# Recognizing a Helix and Its Neighboring Loop: A Nanobody Against FliT

The target is the flagellar protein FliT from Limnobacter; the sequence shown may be one domain of it.

Target sequence: MNQFRPEPDAHPVIALYAQIAEQAARLLRSAQQSQWDEFALQEQQFSQLVQSLNNYPEDPQTLTESEILLRTVYLRQIMNDNDQTHQLVKLRTDELERALVLQNNADRLEKGYGE

Starting nanobody: DVQLQASGGGSVQAGGSLRLSCVASQNISNFILLGWYRQVPGSQRERVALIVDGSIYYAGSVEGRFTISRDNAKNSIYLQMNNLKPEDSAVYYCRAVNSGAYWGQGTQVTVSS

Every structure and every change in binding described here is the output of a computational model, not a laboratory observation. Residues are numbered sequentially along each chain.

## 1. V52Y

The first mutation, V52Y, replaces a small greasy residue in CDR2 with a large aromatic one. The variant is predicted to bind far more weakly, and the starting design remains the working design. Val52 packs against Ile68 and Thr72 on a target helix. For Tyr52 the model offers no trustworthy placement, so its new contacts are unknown. Tyrosine's bulk may simply be too much for a space that valine fills.

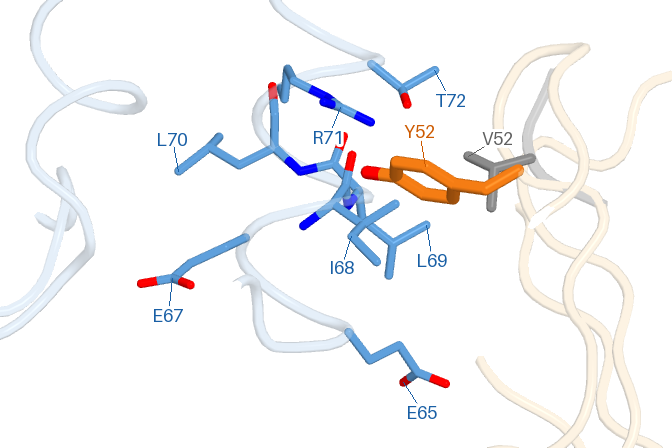
Close-up of V52Y laid onto the earlier design's pose, with the old side chain gray, the new one orange and target residues including Ile68 and Thr72 blue. The close-ups each come from a single predicted structure, whose polar contacts are dashed; the discussion ignores those that don't recur across predictions.

## 2. L33A and Y57W

This step pairs L33A in CDR1 with Y57W in CDR2. Together they are predicted to bind far more weakly, so neither is kept. Leu33 packs on the target's Glu65 and Leu69, while Tyr57 rests on Pro60 and hydrogen-bonds to Arg71. The variant's pose is too uncertain to show what replaces these contacts. Alanine offers less greasy surface than leucine, which may contribute, but the pair cannot be split into separate effects.

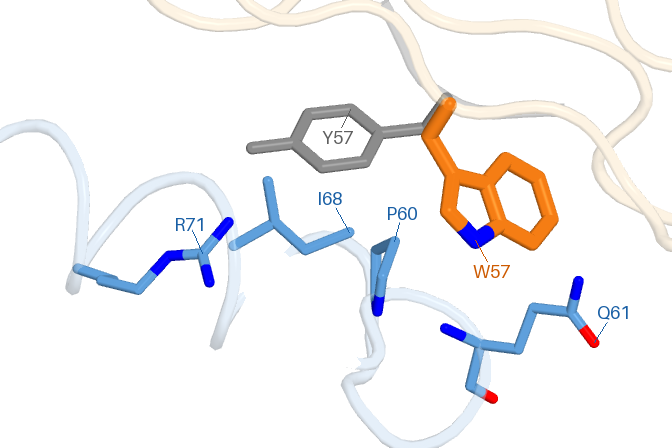
Close-up of Y57W laid onto the earlier design's pose, near the target's Pro60, Gln61, Ile68 and Arg71.

## 3. R95Y

In CDR3, R95Y exchanges a positive side chain for a neutral aromatic one. Binding is predicted to be far weaker, and the working design stands. Arg95 forms a salt bridge with the target's Glu65. Tyrosine has no charge with which to rebuild that bridge, a likely reason for the loss, although the model does not settle on a pose for the variant.

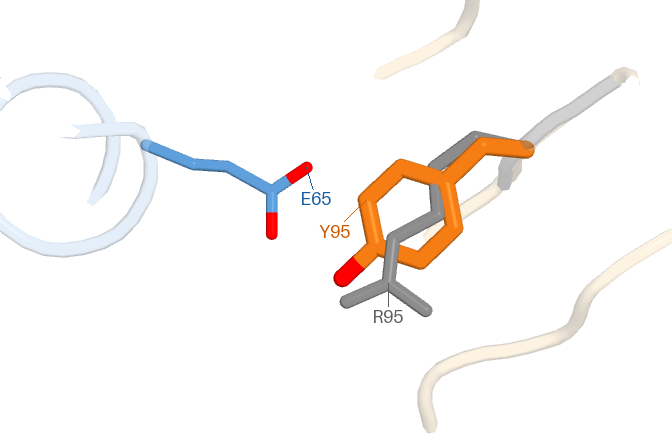
Close-up of R95Y laid onto the earlier design's pose, beside the target's Glu65.

## 4. L33R and A59I

Two mutations arrive together: L33R in CDR1 and A59I in CDR2. The double variant is predicted to bind far more weakly and is set aside. Leu33 packs on Glu65 and Leu69 of the target, whereas Ala59 only grazes Gln61. No dependable pose shows where Arg33 or Ile59 would go. A charged arginine is probably a poor substitute for leucine beside the greasy Leu69, but the share owed to each mutation remains open.

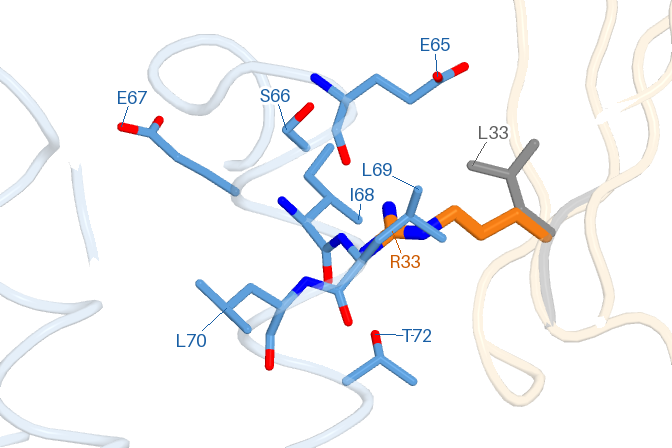
Close-up of L33R laid onto the earlier design's pose, with target residues including Glu65, Ile68 and Leu69.

## 5. D53F and Y58W

Here D53F and Y58W change two neighbors in CDR2. The result is predicted to bind far more weakly than the working design, which is unchanged. Asp53 packs on the target's Thr72 and makes a salt bridge with Arg76; Tyr58 has only a marginal contact with Gln61. Phenylalanine cannot supply the negative charge that Arg76 meets in Asp53, which may explain much of the drop. Still, the two mutations were not separated, and the new pose is unclear.

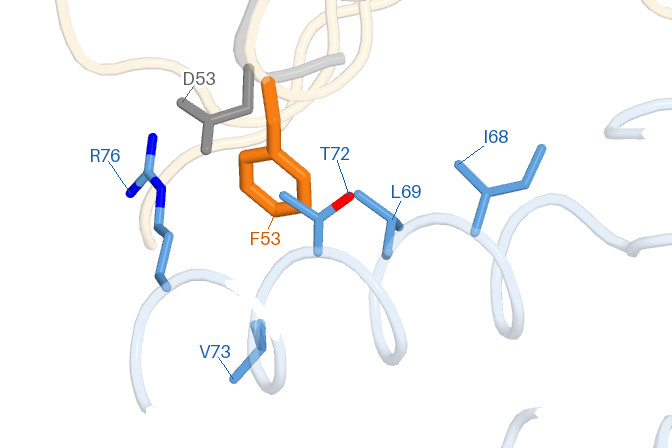
Close-up of D53F laid onto the earlier design's pose, with the target's Ile68, Thr72 and Arg76 among the residues drawn.

## 6. A59V

A59V adds a little greasy bulk at the edge of CDR2. It is predicted to bind about as tightly as the working design, so alanine is retained. Before and after, residue 59 makes only slight contact with the target's Gln61. The small increase in size seems to gain nothing because so little of the side chain meets the target.

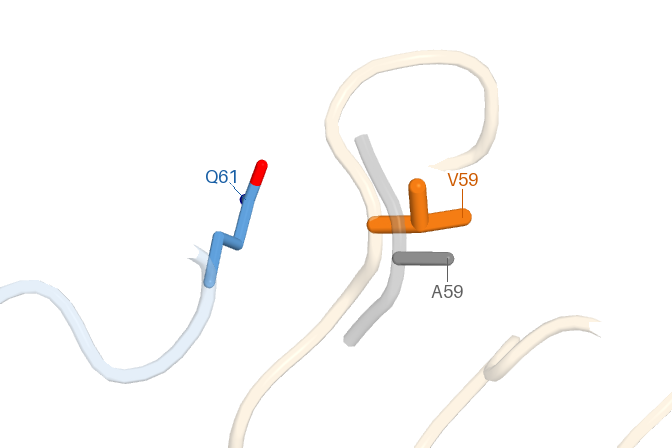
Close-up of A59V near the target's Gln61.

## 7. L33V and R95S

Next come L33V in CDR1 and R95S in CDR3. The prediction is far weaker binding, and both mutations are dropped. In the working design, Leu33 packs on Glu65 and Leu69, and Arg95 forms a salt bridge with that same Glu65. Serine is uncharged and cannot keep the bridge, which probably hurts. Valine is also shorter than leucine, however, and without a reliable pose this pair alone cannot apportion the damage.

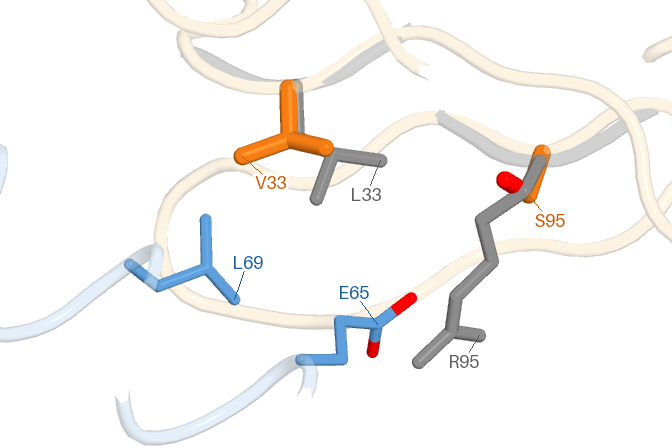
Close-up of L33V and R95S laid onto the earlier design's pose, near the target's Glu65 and Leu69.

## 8. L33G and R95Y

The same two positions change again, now as L33G and R95Y. This variant too is predicted to bind far more weakly, leaving the working design as it was. Glycine removes the side chain that packs on the target's Glu65 and Leu69, and tyrosine removes the charge that pairs with Glu65. Since R95Y alone already brought a large predicted loss, the pair says little about glycine itself. The variant's own contacts cannot be read with confidence.

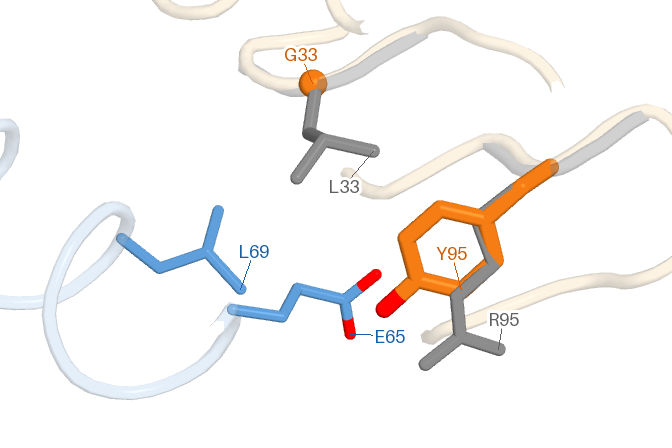
Close-up of L33G and R95Y laid onto the earlier design's pose, near the target's Glu65 and Leu69.

## 9. L33I and R95E

L33I keeps residue 33 greasy, while R95E reverses the charge at residue 95. The combination is predicted to bind more weakly, and the working design is kept. Arg95 is the salt-bridge partner of the target's Glu65; a glutamate there would set negative against negative, a plausible source of the loss. The pose is uncertain, and this step does not show what L33I does by itself.

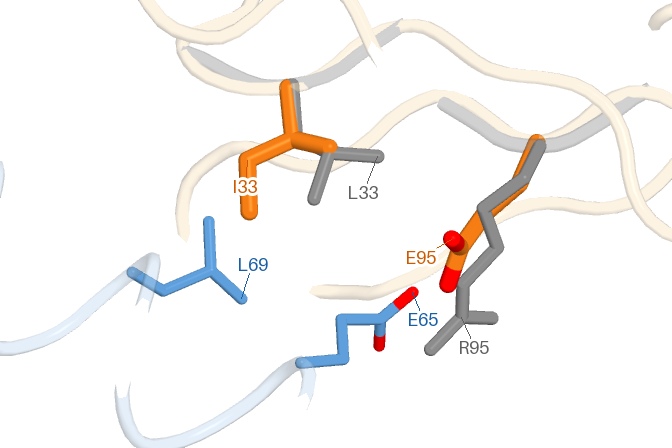
Close-up of L33I and R95E laid onto the earlier design's pose, near the target's Glu65 and Leu69.

## 10. S55T and A59K

Both mutations in this step, S55T and A59K, lie in CDR2. Together they are predicted to bind more tightly, and both are carried forward into the working design. The contacts do not explain why: residue 55 has no lasting contact with the target in either version, and residue 59 still only brushes Gln61. The gain therefore belongs to the pair, with no basis for crediting threonine or lysine alone.

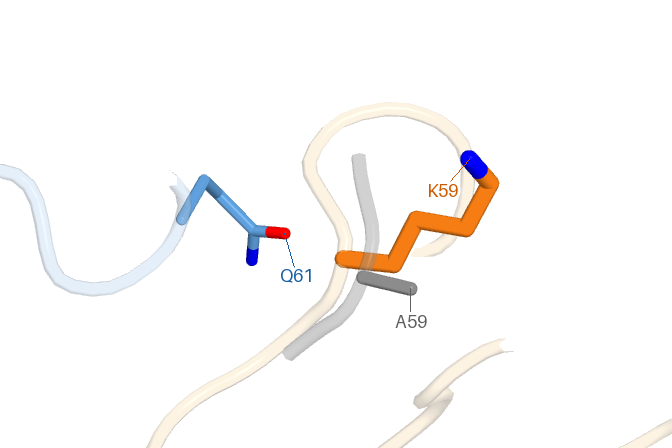
Close-up of A59K near the target's Gln61.

## 11. R95S

R95S now appears alone, on the working design that carries Thr55 and Lys59. It is predicted to bind far more weakly, so Arg95 stays. The wild-type-like packing at residue 33 is untouched by this mutation, which makes the comparison cleaner than the earlier pair. Losing the positive partner of the target's Glu65 likely accounts for the drop, though no firm pose is available for Ser95.

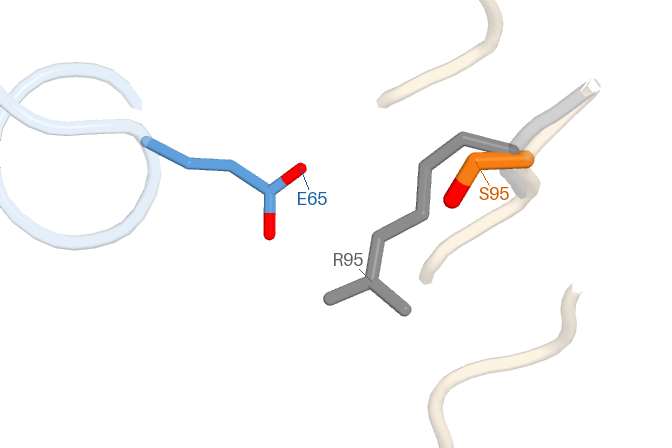
Close-up of R95S laid onto the earlier design's pose, beside the target's Glu65.

## 12. Y57R

At position 57 in CDR2, Y57R trades a neutral aromatic side chain for a positive one. The variant is predicted to bind far more weakly and is not adopted. Tyr57 packs on the target's Pro60 and hydrogen-bonds to Arg71. Arg57 keeps the Pro60 contact and gains a salt bridge with the target's Glu58, but it gives up the hydrogen bond and sits close to Arg71. Repulsion between the two positive charges may outweigh the new bridge.

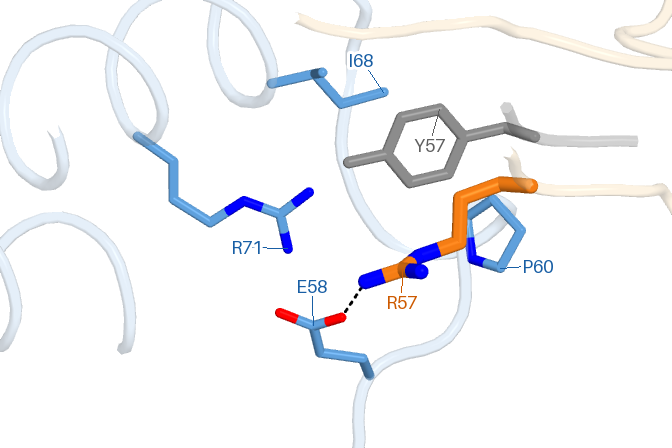
Close-up of Y57R near the target's Glu58, Pro60, Ile68 and Arg71.

## 13. L33I

L33I, seen earlier beside R95E, is now tested by itself in CDR1. It is predicted to bind more tightly and joins Thr55 and Lys59 in the working design. Leu33 packs on the target's Glu65 and Leu69; Ile33 keeps both and adds Ile68. Isoleucine is as large and greasy as leucine but branches differently, which may let it reach the extra greasy neighbor.

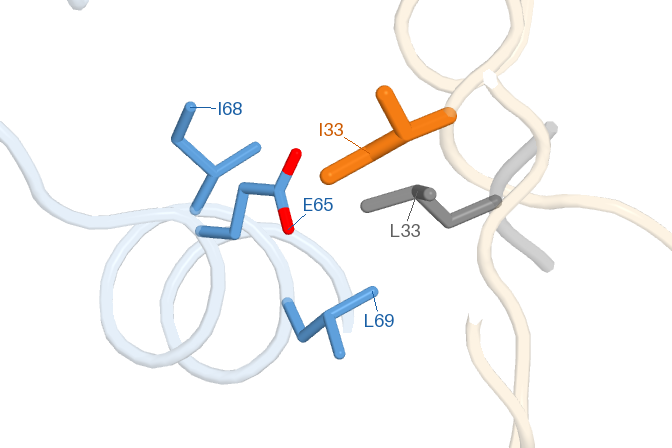
Close-up of L33I near the target's Glu65, Ile68 and Leu69.

## 14. Y57L

Y57L keeps a greasy side chain in CDR2 but removes the aromatic ring and its hydroxyl. Predicted binding is far weaker, and Tyr57 is retained. In the current working design Tyr57 packs on the target's Asp59 and Pro60 and hydrogen-bonds to Arg71. Leu57 holds on to Pro60 alone. Leucine's side chain cannot hydrogen-bond, so greasy contact by itself appears insufficient here.

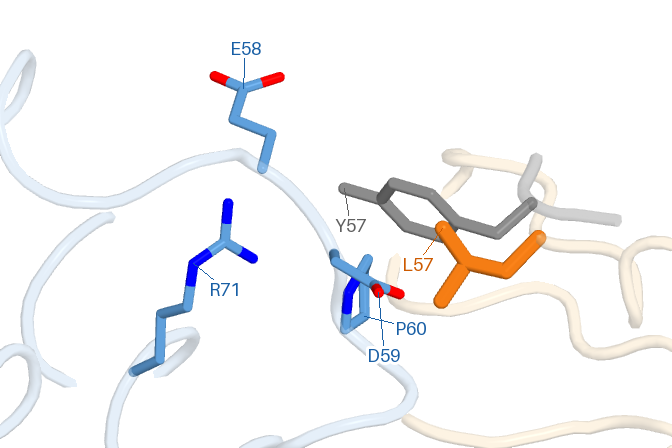
Close-up of Y57L near the target's Glu58, Asp59, Pro60 and Arg71.

## 15. K59L and N98M

One mutation falls in CDR2, K59L, and the other in CDR3, N98M. The pair is predicted to bind more weakly, so Lys59 and Asn98 remain. Contacts offer no explanation: residue 59 still skims the target's Gln61, and residue 98 still makes only fringe contact with Leu69. Both changes replace a polar side chain with a greasy one, which may be unhelpful at the margin of an interface, but their effects cannot be told apart.

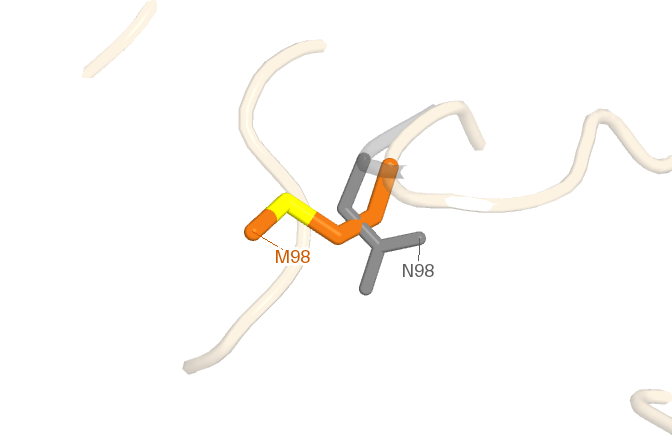
Close-up of N98M, with no target residue close enough to be drawn.

## 16. D53S

D53S isolates a change at position 53 in CDR2. It is predicted to bind far more weakly, and aspartate is kept. Asp53 packs on the target's Thr72 and forms a salt bridge with Arg76. Serine is polar but uncharged, so the loss of that bridge is the likeliest cause, even though the model leaves Ser53's position unresolved.

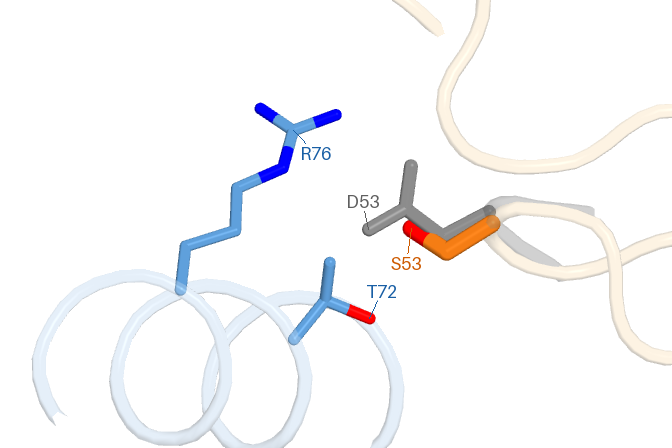
Close-up of D53S laid onto the earlier design's pose, near the target's Thr72 and Arg76.

## 17. I32N

In CDR1, I32N puts a polar amide where a greasy side chain had been. The variant is predicted to bind far more weakly, and Ile32 stays. Ile32 packs on the target's Leu69, Thr72 and Arg76; Asn32 keeps only Leu69. The losses spread, too: Asp53 no longer packs on Thr72, nor Val97 on Leu69. Asparagine's polarity probably suits this greasy patch poorly.

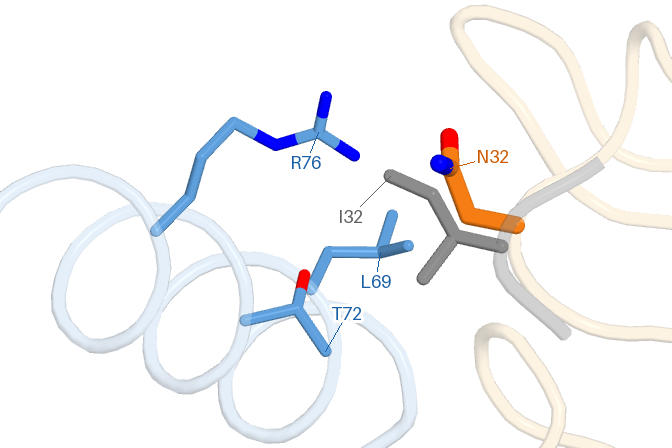
Close-up of I32N near the target's Leu69, Thr72 and Arg76.

## 18. Y57S and Y58E

Y57S and Y58E alter adjacent CDR2 residues. They are predicted to bind more weakly together, and the working design is unchanged. Ser57 retains packing on the target's Pro60 but loses Asp59 and the hydrogen bond to Arg71. The binder's Glu58 gives up Tyr58's faint contact with Asp59, and Ile32 loses Arg76. Serine's small size may explain the reduced packing at 57, but the overall result belongs to both mutations.

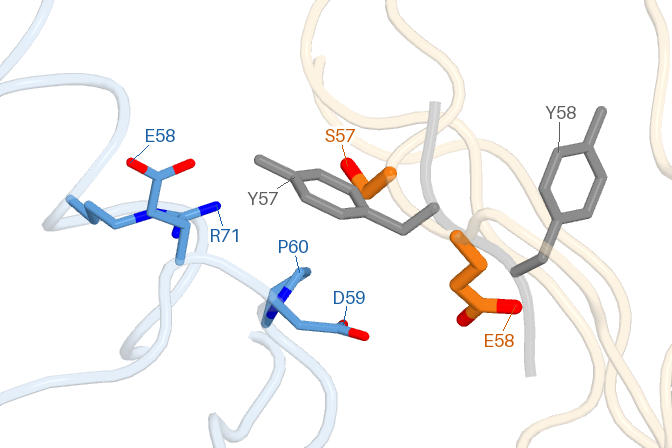
Close-up of Y57S and Y58E near the target's Glu58, Asp59, Pro60 and Arg71.

## The final design and what this target wants

The best design is the starting nanobody with L33I, S55T and A59K. It is predicted to bind far more tightly than the start, with moderate confidence in its modelled interface.

Final design: DVQLQASGGGSVQAGGSLRLSCVASQNISNFIILGWYRQVPGSQRERVALIVDGTIYYKGSVEGRFTISRDNAKNSIYLQMNNLKPEDSAVYYCRAVNSGAYWGQGTQVTVSS

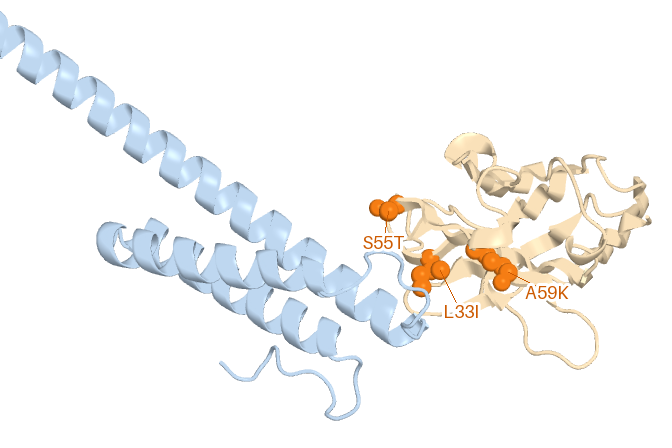
The whole final complex, with the target pale blue, the binder pale orange and the side chains that differ from the start shown as orange spheres.

The predictions favor a binder that joins a greasy center to well-matched charges. Position 33 wants a greasy side chain, with isoleucine favored over leucine on the target's Glu65, Ile68 and Leu69; alanine, valine, glycine and arginine were tried only alongside other mutations, so their separate costs are unknown. Position 32 favors isoleucine over polar asparagine, and position 52 favors compact valine over bulky tyrosine.

Charge matters on both sides of this center. Position 95 calls for arginine opposite Glu65: tyrosine and serine each bring a large predicted loss alone, and glutamate fares poorly in a pair. Position 53 calls for aspartate opposite Arg76, since serine alone is strongly disfavored. At position 57, tyrosine combines packing on Pro60 with a hydrogen bond to Arg71. Neither leucine nor arginine replaces it, and a positive charge near Arg71 is best avoided.

Tyr37, which hydrogen-bonds to Glu65, Arg47, whose side chain hydrogen-bonds to the backbone of Pro60 and Leu63, and Val97, which packs on Leu69, also support the modelled interface, but none was varied. At the edge, position 59 tolerates valine in place of alanine, and lysine is favored only in company with Thr55, for reasons the contacts do not reveal.